Substitutions in a nanobody designed against a PABS domain-containing protein

The target was a PABS domain-containing protein from Candidatus Pelagibacteraceae, or possibly a single domain of it. The site was a largely helical surface of mixed charged, polar and hydrophobic residues.

Target sequence: MQCIWGDAFESIKSANEDTYDQIFIDLNDDQFCIDLAAKNMDSLVRILKPKGVITAQVGSQDKKPQQVENWLNVFNHYFGNTNLSRVYIPSFDCSWNFSSSINH

Starting nanobody sequence: QVQLAESGGGLVQPGGSLRLSCSASGGDFRKFALGWYRQAPGKQRELVASIRKGTSGKTNYADSVKGRFTISRDNVEKRVYLEMNNLKPEDTAVYYCNALEGYYGYWGQGTQVTVSS

The two are predicted to dock like this:
Amino acid sequence: MQCIWGDAFESIKSANEDTYDQIFIDLNDDQFCIDLAAKNMDSLVRILKPKGVITAQVGSQDKKPQQVENWLNVFNHYFGNTNLSRVYIPSFDCSWNFSSSINH
Amino acid sequence: QVQLAESGGGLVQPGGSLRLSCSASGGDFRKFALGWYRQAPGKQRELVASIRKGTSGKTNYADSVKGRFTISRDNVEKRVYLEMNNLKPEDTAVYYCNALEGYYGYWGQGTQVTVSS
């Protein structure tokens, strides 16, 4: 199983298609980084195996509902499916959302 | 500002066909990834079909519409279409045109499609 972590967008353009079983996106709240990830979705789809899973930490729906909605829209558009999960984080006493999609 | 306008909805009998059209103005149409979403009463909005930016023509469809619906785009006329065949009552919904420019999405106001005997 091969996974990509973080924001190594330079390397994803050179990677072979259908290489990774999972991609996890965990970007900071910098809007520039979020925009860059969204603009590179074609490359992410290309390198993710058929039936591979892409997951993003999309933030708190309570605090940043528009950010969560924008991520869901992007994932739906490129993968045609998305599952929004909520995880309670006891150390922060709050919930965070993860969006997951399965490649075709 | 980018503006989207849907047309072509209406009432149709089961097994019938409709063709939805969405015109876009503003922005650079070639940079848009385009899609059709639908929302039935009491349900969440769901993706029906999407088509990638540029001229690549790669498409994606919800399982419930594969083989019955076809999305296409006309970059010259700045339009995206949804050809819907073999319509079922379950396809009854408001259909929305969506354009993505990177992270940001634009939505039309929707067009009603009703499939009923």

All structures and binding outcomes described here were computed, and none was measured. Residues are numbered sequentially along each chain, not by an antibody scheme.

In the starting model, nanobody residues A33, L34, S50 and L100 surrounded target H77. In CDR2, R52 paired with target D42, while in CDR3, Y103 lay against a patch including target I34 and W71, and Y104 reached target Q31. Framework residues Y37, L47 and N60 met the target between N73 and G80. This design served as the first lead, and each trial modified the current lead.

Trial 1 combined F32Y and R52G. F32, in CDR1, had no consistent contact with the target, whereas R52 formed a salt bridge with target D42 and rested against V45. The double change was predicted to be roughly neutral for binding, and it was not kept. Neither new residue engaged the target steadily, and the hydrogen bond from Y104 to target Q31 disappeared. The contacts did not explain why these losses cost so little.

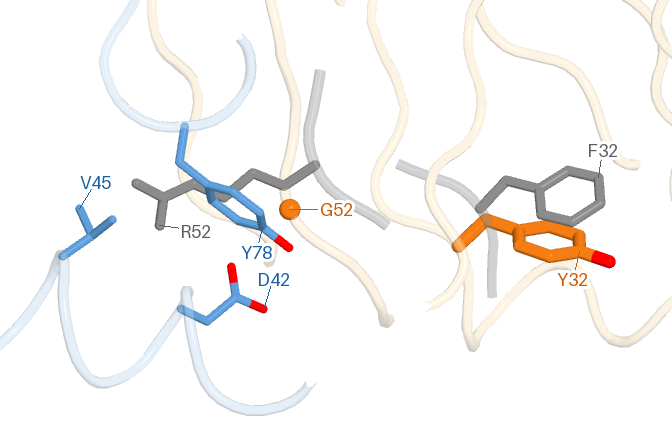
R52G and F32Y are shown with target D42, V45 and Y78, with old side chains in gray, new ones in orange and target residues in blue. In every panel, a dashed line is a polar contact in that particular model; a bond that most other predictions lack is treated as absent in the text.

Trial 2 made Y104F, removing the hydroxyl from a CDR3 residue that hydrogen-bonded to target Q31. The variant's computed affinity came out about even with that of the current lead, which stayed in place. F104 only grazed target Q31 and D35, suggesting that the hydrogen bond was worth little, as is common where water can supply a replacement.

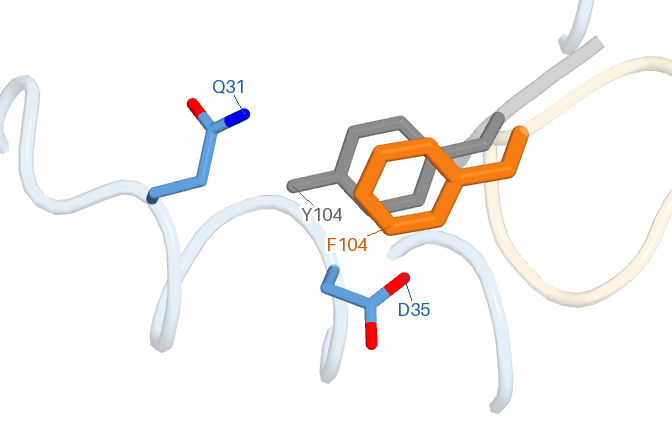
Y104F is shown beside target Q31 and D35.

Trial 3 made E101D, shortening an acidic CDR3 side chain that had no stable target contact. With this substitution, affinity was expected to increase, and the variant became the current lead. D101 also stayed clear of the target, so direct contacts offered no explanation. An effect on the shape of the loop was one possibility.

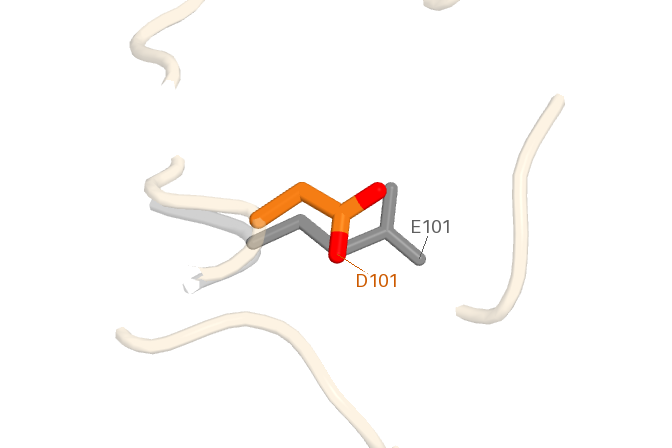
E101D is shown with no target residue near enough to be drawn.

Trial 4 made Y103S, replacing the ring that lay against target I34, Q67, N70 and W71. The mutant was predicted to bind less avidly than the current lead and was discarded. It could not be placed reliably on the target. Serine was probably too small to cover the surface that the ring had buried.

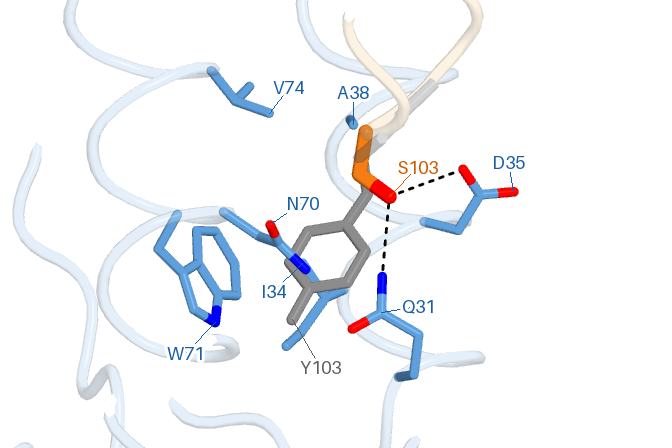
Y103S is shown among target residues including I34, N70 and W71.

Trial 5 paired R52H with Y103D. R52 had bridged to target D42 and touched V45 and Y78, while Y103 had covered the target's I34 and W71 patch. The change hurt predicted binding and was dropped. H52 retained contact with target V45 and Y78 and bonded to the Y78 backbone, but lacked the salt bridge. D103 left the patch and hydrogen-bonded to target Q31 and D35, bringing its negative charge close to that of D35. Either substitution could have outweighed the packing gained by nanobody A33, K53 and K58.

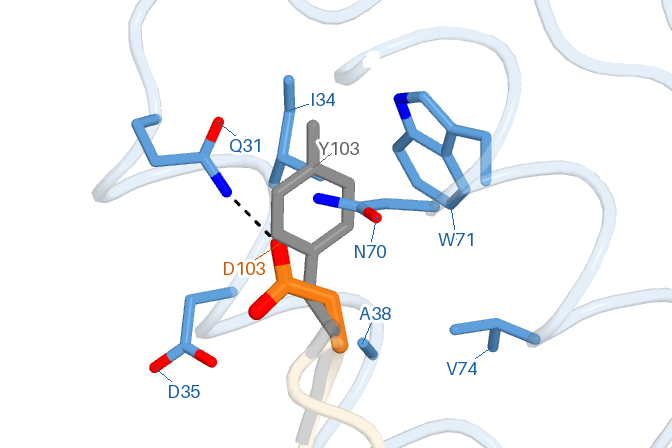
Y103D is shown with target residues including Q31, I34, D35 and W71.

Trial 6 altered CDR3 with N98T, G102R and Y103F. N98 had brushed target H77, G102 had lightly touched target A38 and V74, and Y103 had occupied its usual patch. Modelled affinity came out far behind that of the current lead, which was retained. No dependable bound structure emerged. A bulky arginine might not have fitted where glycine approached the helices, but the three effects could not be separated.

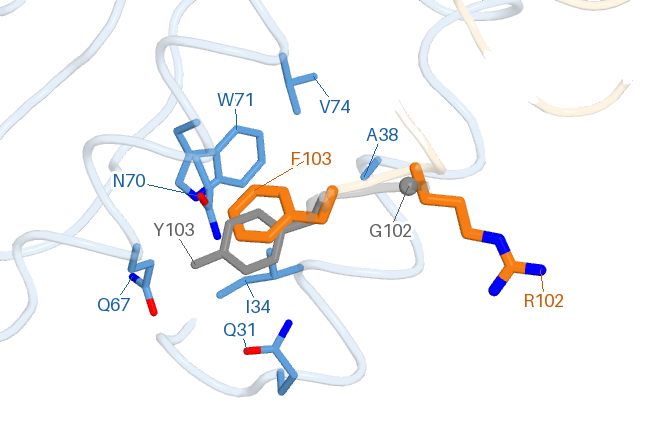
Y103F and G102R are shown near target I34, A38, W71 and V74.

Trial 7 made R52G alone, removing the side chain that paired with target D42 and leaned on V45 and Y78. Affinity was expected to decrease, so arginine stayed. G52 made only glancing contact with target D42. Lost charge pairing and packing were the likely cause, although the neutral result of trial 1, with Y32 and E101 present, suggested that the cost depended on the surrounding sequence.

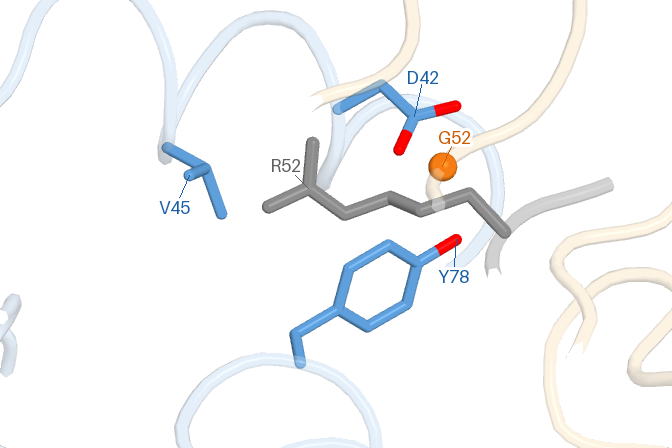
R52G is shown opposite target D42, V45 and Y78.

Trial 8 combined A33V in CDR1 with I51T and R52F in CDR2. A33 had rested on target H77, I51 had scarcely reached it, and R52 had contacted target D42, V45 and Y78. The mutant was predicted to bind more avidly than the current lead and replaced it. V33 reached both target H77 and Y78, T51 made no lasting contact, and F52 lay against target D42, V45 and Y78. Nanobody Y37 and N60 gained contacts, while L34 lost its backbone bond to target H77. Added nonpolar packing may have offset the missing salt bridge, but no single substitution could be credited.

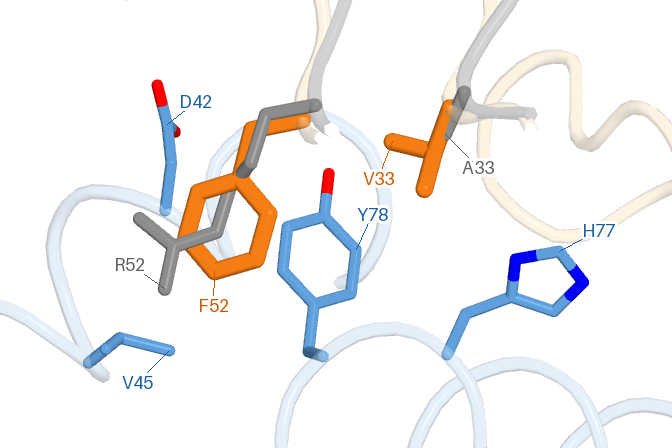
R52F and A33V are shown with target D42, V45, H77 and Y78.

Trial 9 made S50E in CDR2, where serine sat against target H77 and hydrogen-bonded to its backbone. The change was predicted to hurt binding severely and was rejected. The variant had no trustworthy placement on the target. Glutamate was probably too long for this close approach, and its carboxylate could not donate a hydrogen bond as a hydroxyl could.

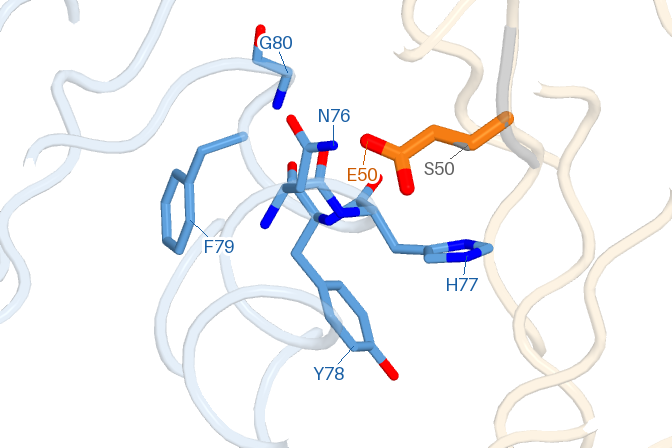
S50E is laid onto the earlier design's pose beside target N76 through G80.

Trial 10 introduced L34I, S50A and F52I. L34 had grazed target H77, S50 had bonded to that residue's backbone, and F52 had spanned target D42, V45 and Y78. Computed affinity fell behind that of the current lead, and the variant was set aside. I34 remained marginal, A50 touched target H77 without the hydrogen bond, and I52 reached only target Y78. Both the missing hydroxyl and the reduced packing were plausible causes.

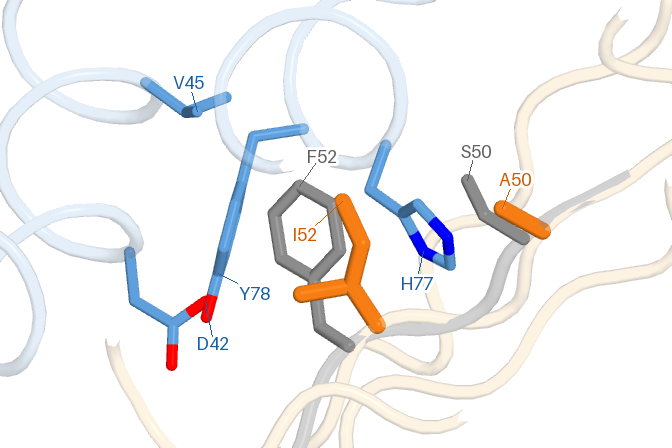
F52I and S50A are shown with target D42, V45, H77 and Y78.

Trial 11 combined G102N and Y103N. G102 had skimmed target D35, A38, K39 and V74, while Y103 had covered its patch and formed hydrogen bonds with target D35 and Q67. Affinity was expected to drop sharply, and the lead was unchanged. The bound arrangement was too uncertain to interpret. Loss of the ring, crowding at position 102, or both could have been responsible.

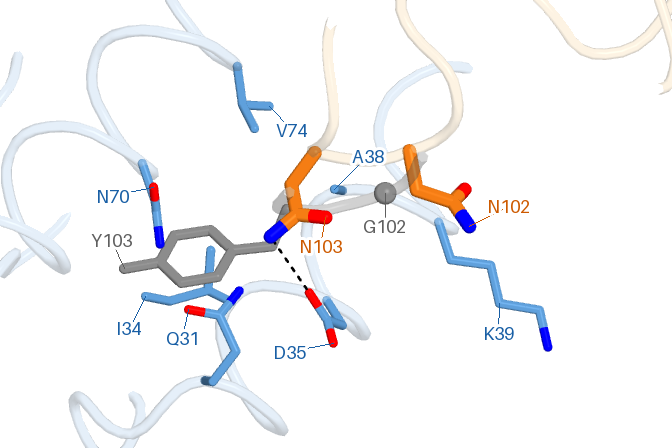
Y103N and G102N are shown near target I34, D35, A38, K39 and V74.

Trial 12 made S50A, F52D and L100I. S50 had bonded to target H77, F52 had covered target D42, V45 and Y78, and L100 in CDR3 had lain against target N73, V74 and H77. The mutant was modelled as binding less avidly than the current lead and was not adopted. I100 preserved the leucine's contacts, but A50 and N60 lost hydrogen bonds to the target backbone. D52 bonded to target Y78 yet sat near the similarly charged D42, so repulsion probably contributed.

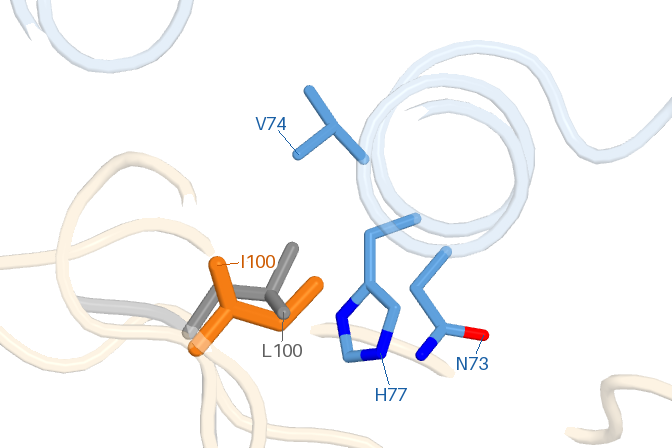
L100I is shown against target N73, V74 and H77.

Trial 13 paired F52R with Y103F. F52 had rested on target D42, V45 and Y78, and Y103 had filled its patch while bonding to target D35 and the Q67 backbone. The change was predicted to help binding, and both substitutions were carried forward. R52 restored the salt bridge, kept the packing and bonded to the backbone of target Y78. F103 gave up the Q67 hydrogen bond but held the patch and added target A38. Nanobody S50 and N98 also gained hydrogen bonds. Arginine seemed suited to an acid bordered by nonpolar residues, and phenylalanine to a partly hydrophobic patch, though their shares remained unresolved.

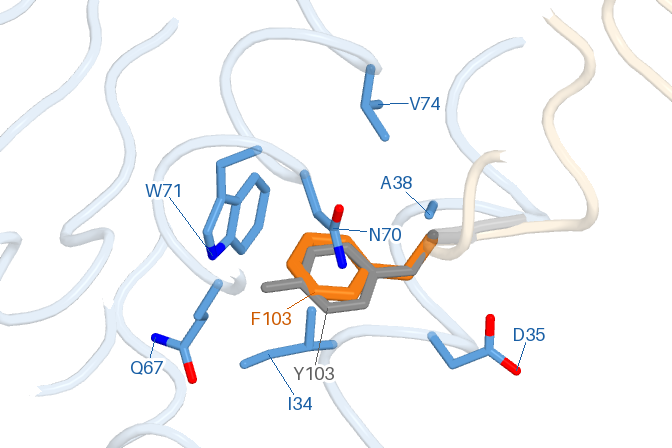
Y103F is shown among target I34, D35, A38, Q67, N70, W71 and V74.

Trial 14 made F32L and V33A in CDR1. F32 had no regular target partner, while V33 touched target H77 and Y78. Predicted affinity came out about level with that of the current lead, which was kept. L32 remained uninvolved, and A33 touched only target H77. Nanobody T51 gained a backbone bond to that histidine as Y37, L47 and S50 lost contacts. The extra bulk of valine appeared dispensable.

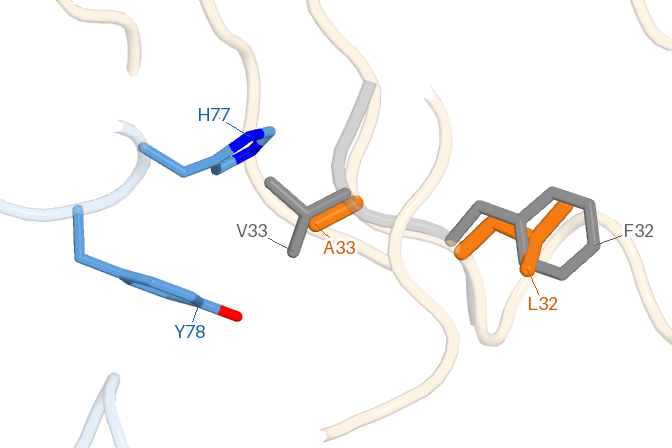
V33A and F32L are shown with target H77 and Y78.

Trial 15 combined V33A with F103Y. V33 had contacted target H77 and Y78, and F103 had covered target I34, D35, A38, Q67, N70 and W71. Affinity was expected to decrease greatly, and the pair was discarded. A33 kept both partners. Y103 regained the bond to the target Q67 backbone but lost D35 and A38, and nanobody S50 and R52 lost hydrogen bonds. Because V33A had been tolerated in trial 14, the added hydroxyl was the likelier cause, perhaps by shifting the ring, although it was not tested alone.

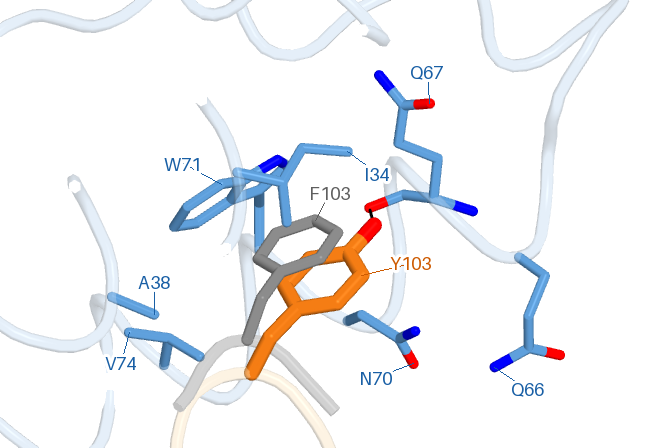
F103Y is shown near target I34, A38, Q67, N70 and W71.

Trial 16 made G102S and F103L, changing the glycine that skirted target D35, A38, K39 and V74 and the ring on the adjoining patch. The mutant was predicted to bind far less avidly than the current lead and was rejected. No convincing complex was obtained. Leucine may have been a poor substitute for a flat ring, or even serine may have disturbed a turn that relied on glycine.

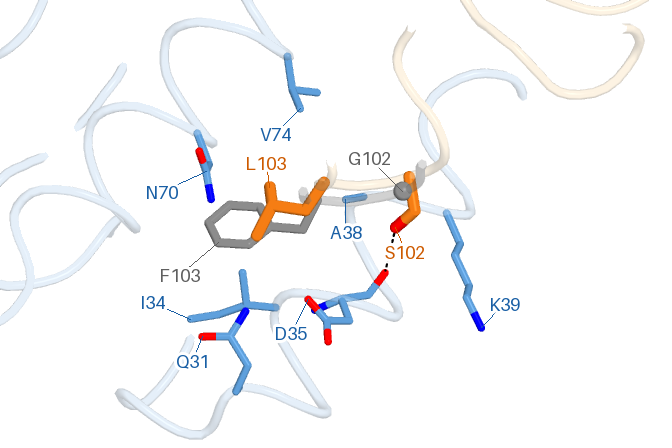
F103L and G102S are shown near target I34, D35, A38, K39 and V74.

Trial 17 made V33G, removing the side chain that pressed against target H77 and Y78. The change helped predicted binding, and the variant became the current lead. G33 only brushed target H77, and nanobody Y37, L47 and S50 lost contacts, so the contacts did not account for the gain. Glycine may have allowed the backbone to settle more comfortably.

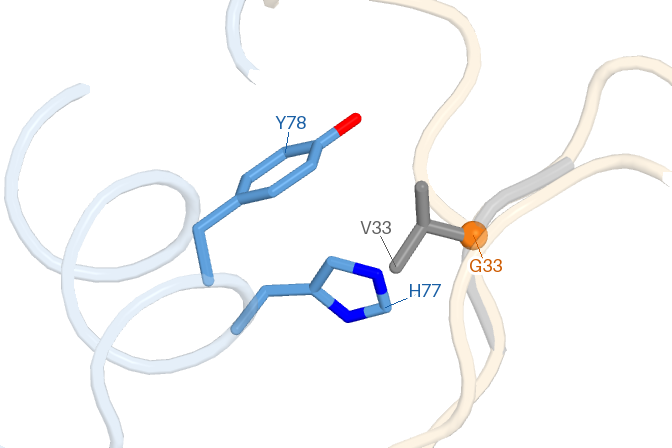
V33G is shown beside target H77 and Y78.

Trial 18 made Y104H, where the nanobody's tyrosine hydrogen-bonded to target Q31 and lay against D35. Computed affinity came out behind that of the current lead, so tyrosine remained. The new histidine bonded to target D35, but neighboring F103 lost both its backbone bond and its packing with that residue. Since phenylalanine had been tolerated at position 104, disturbance of F103 was a likelier explanation than loss of the Q31 bond.

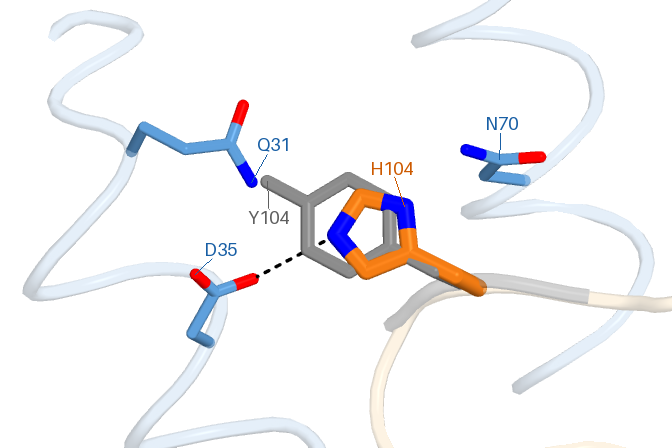
Nanobody Y104H is shown with target Q31, D35 and N70.

The best design overall came from trial 17. It differed from the start by A33G, I51T, E101D and Y103F, had a confidently modelled interface, and was predicted to bind far better than the starting nanobody.

Final nanobody sequence: QVQLAESGGGLVQPGGSLRLSCSASGGDFRKFGLGWYRQAPGKQRELVASTRKGTSGKTNYADSVKGRFTISRDNVEKRVYLEMNNLKPEDTAVYYCNALDGFYGYWGQGTQVTVSS

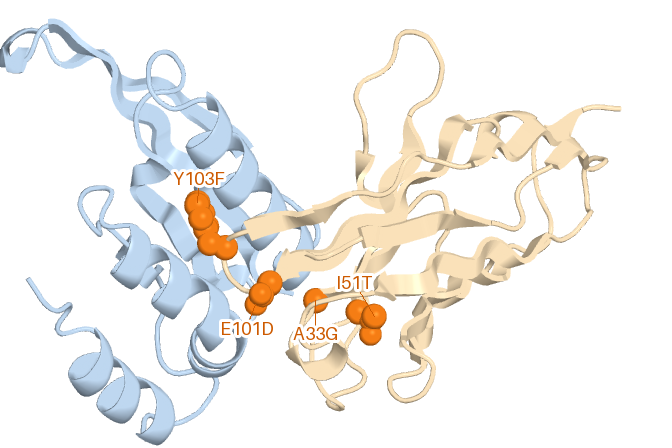
The whole final complex is shown with the target in pale blue, the nanobody in pale orange and the side chains that differ from the start as orange spheres.

The predictions favored a binder that engaged three neighboring parts of this target. The patch around target I34, A38 and W71 suited an aromatic ring at binder position 103, preferably phenylalanine. Target H77 suited a small hydrogen-bond donor, serine, at position 50, supported by aliphatic L100 and framework N60. Target D42, V45 and Y78 suited a large side chain at position 52, where phenylalanine was accommodated but arginine supplied both packing and a complementary charge. The models also preferred glycine at 33 and aspartate at 101, for reasons the contacts did not reveal, and accepted tyrosine or phenylalanine at 104.

The predictions disfavored glutamate at 50, histidine at 104 and small polar residues at 103. They also argued against placing acids beside target D35 or D42 and against replacing the binder's G102, although those lessons came only from variants carrying several substitutions.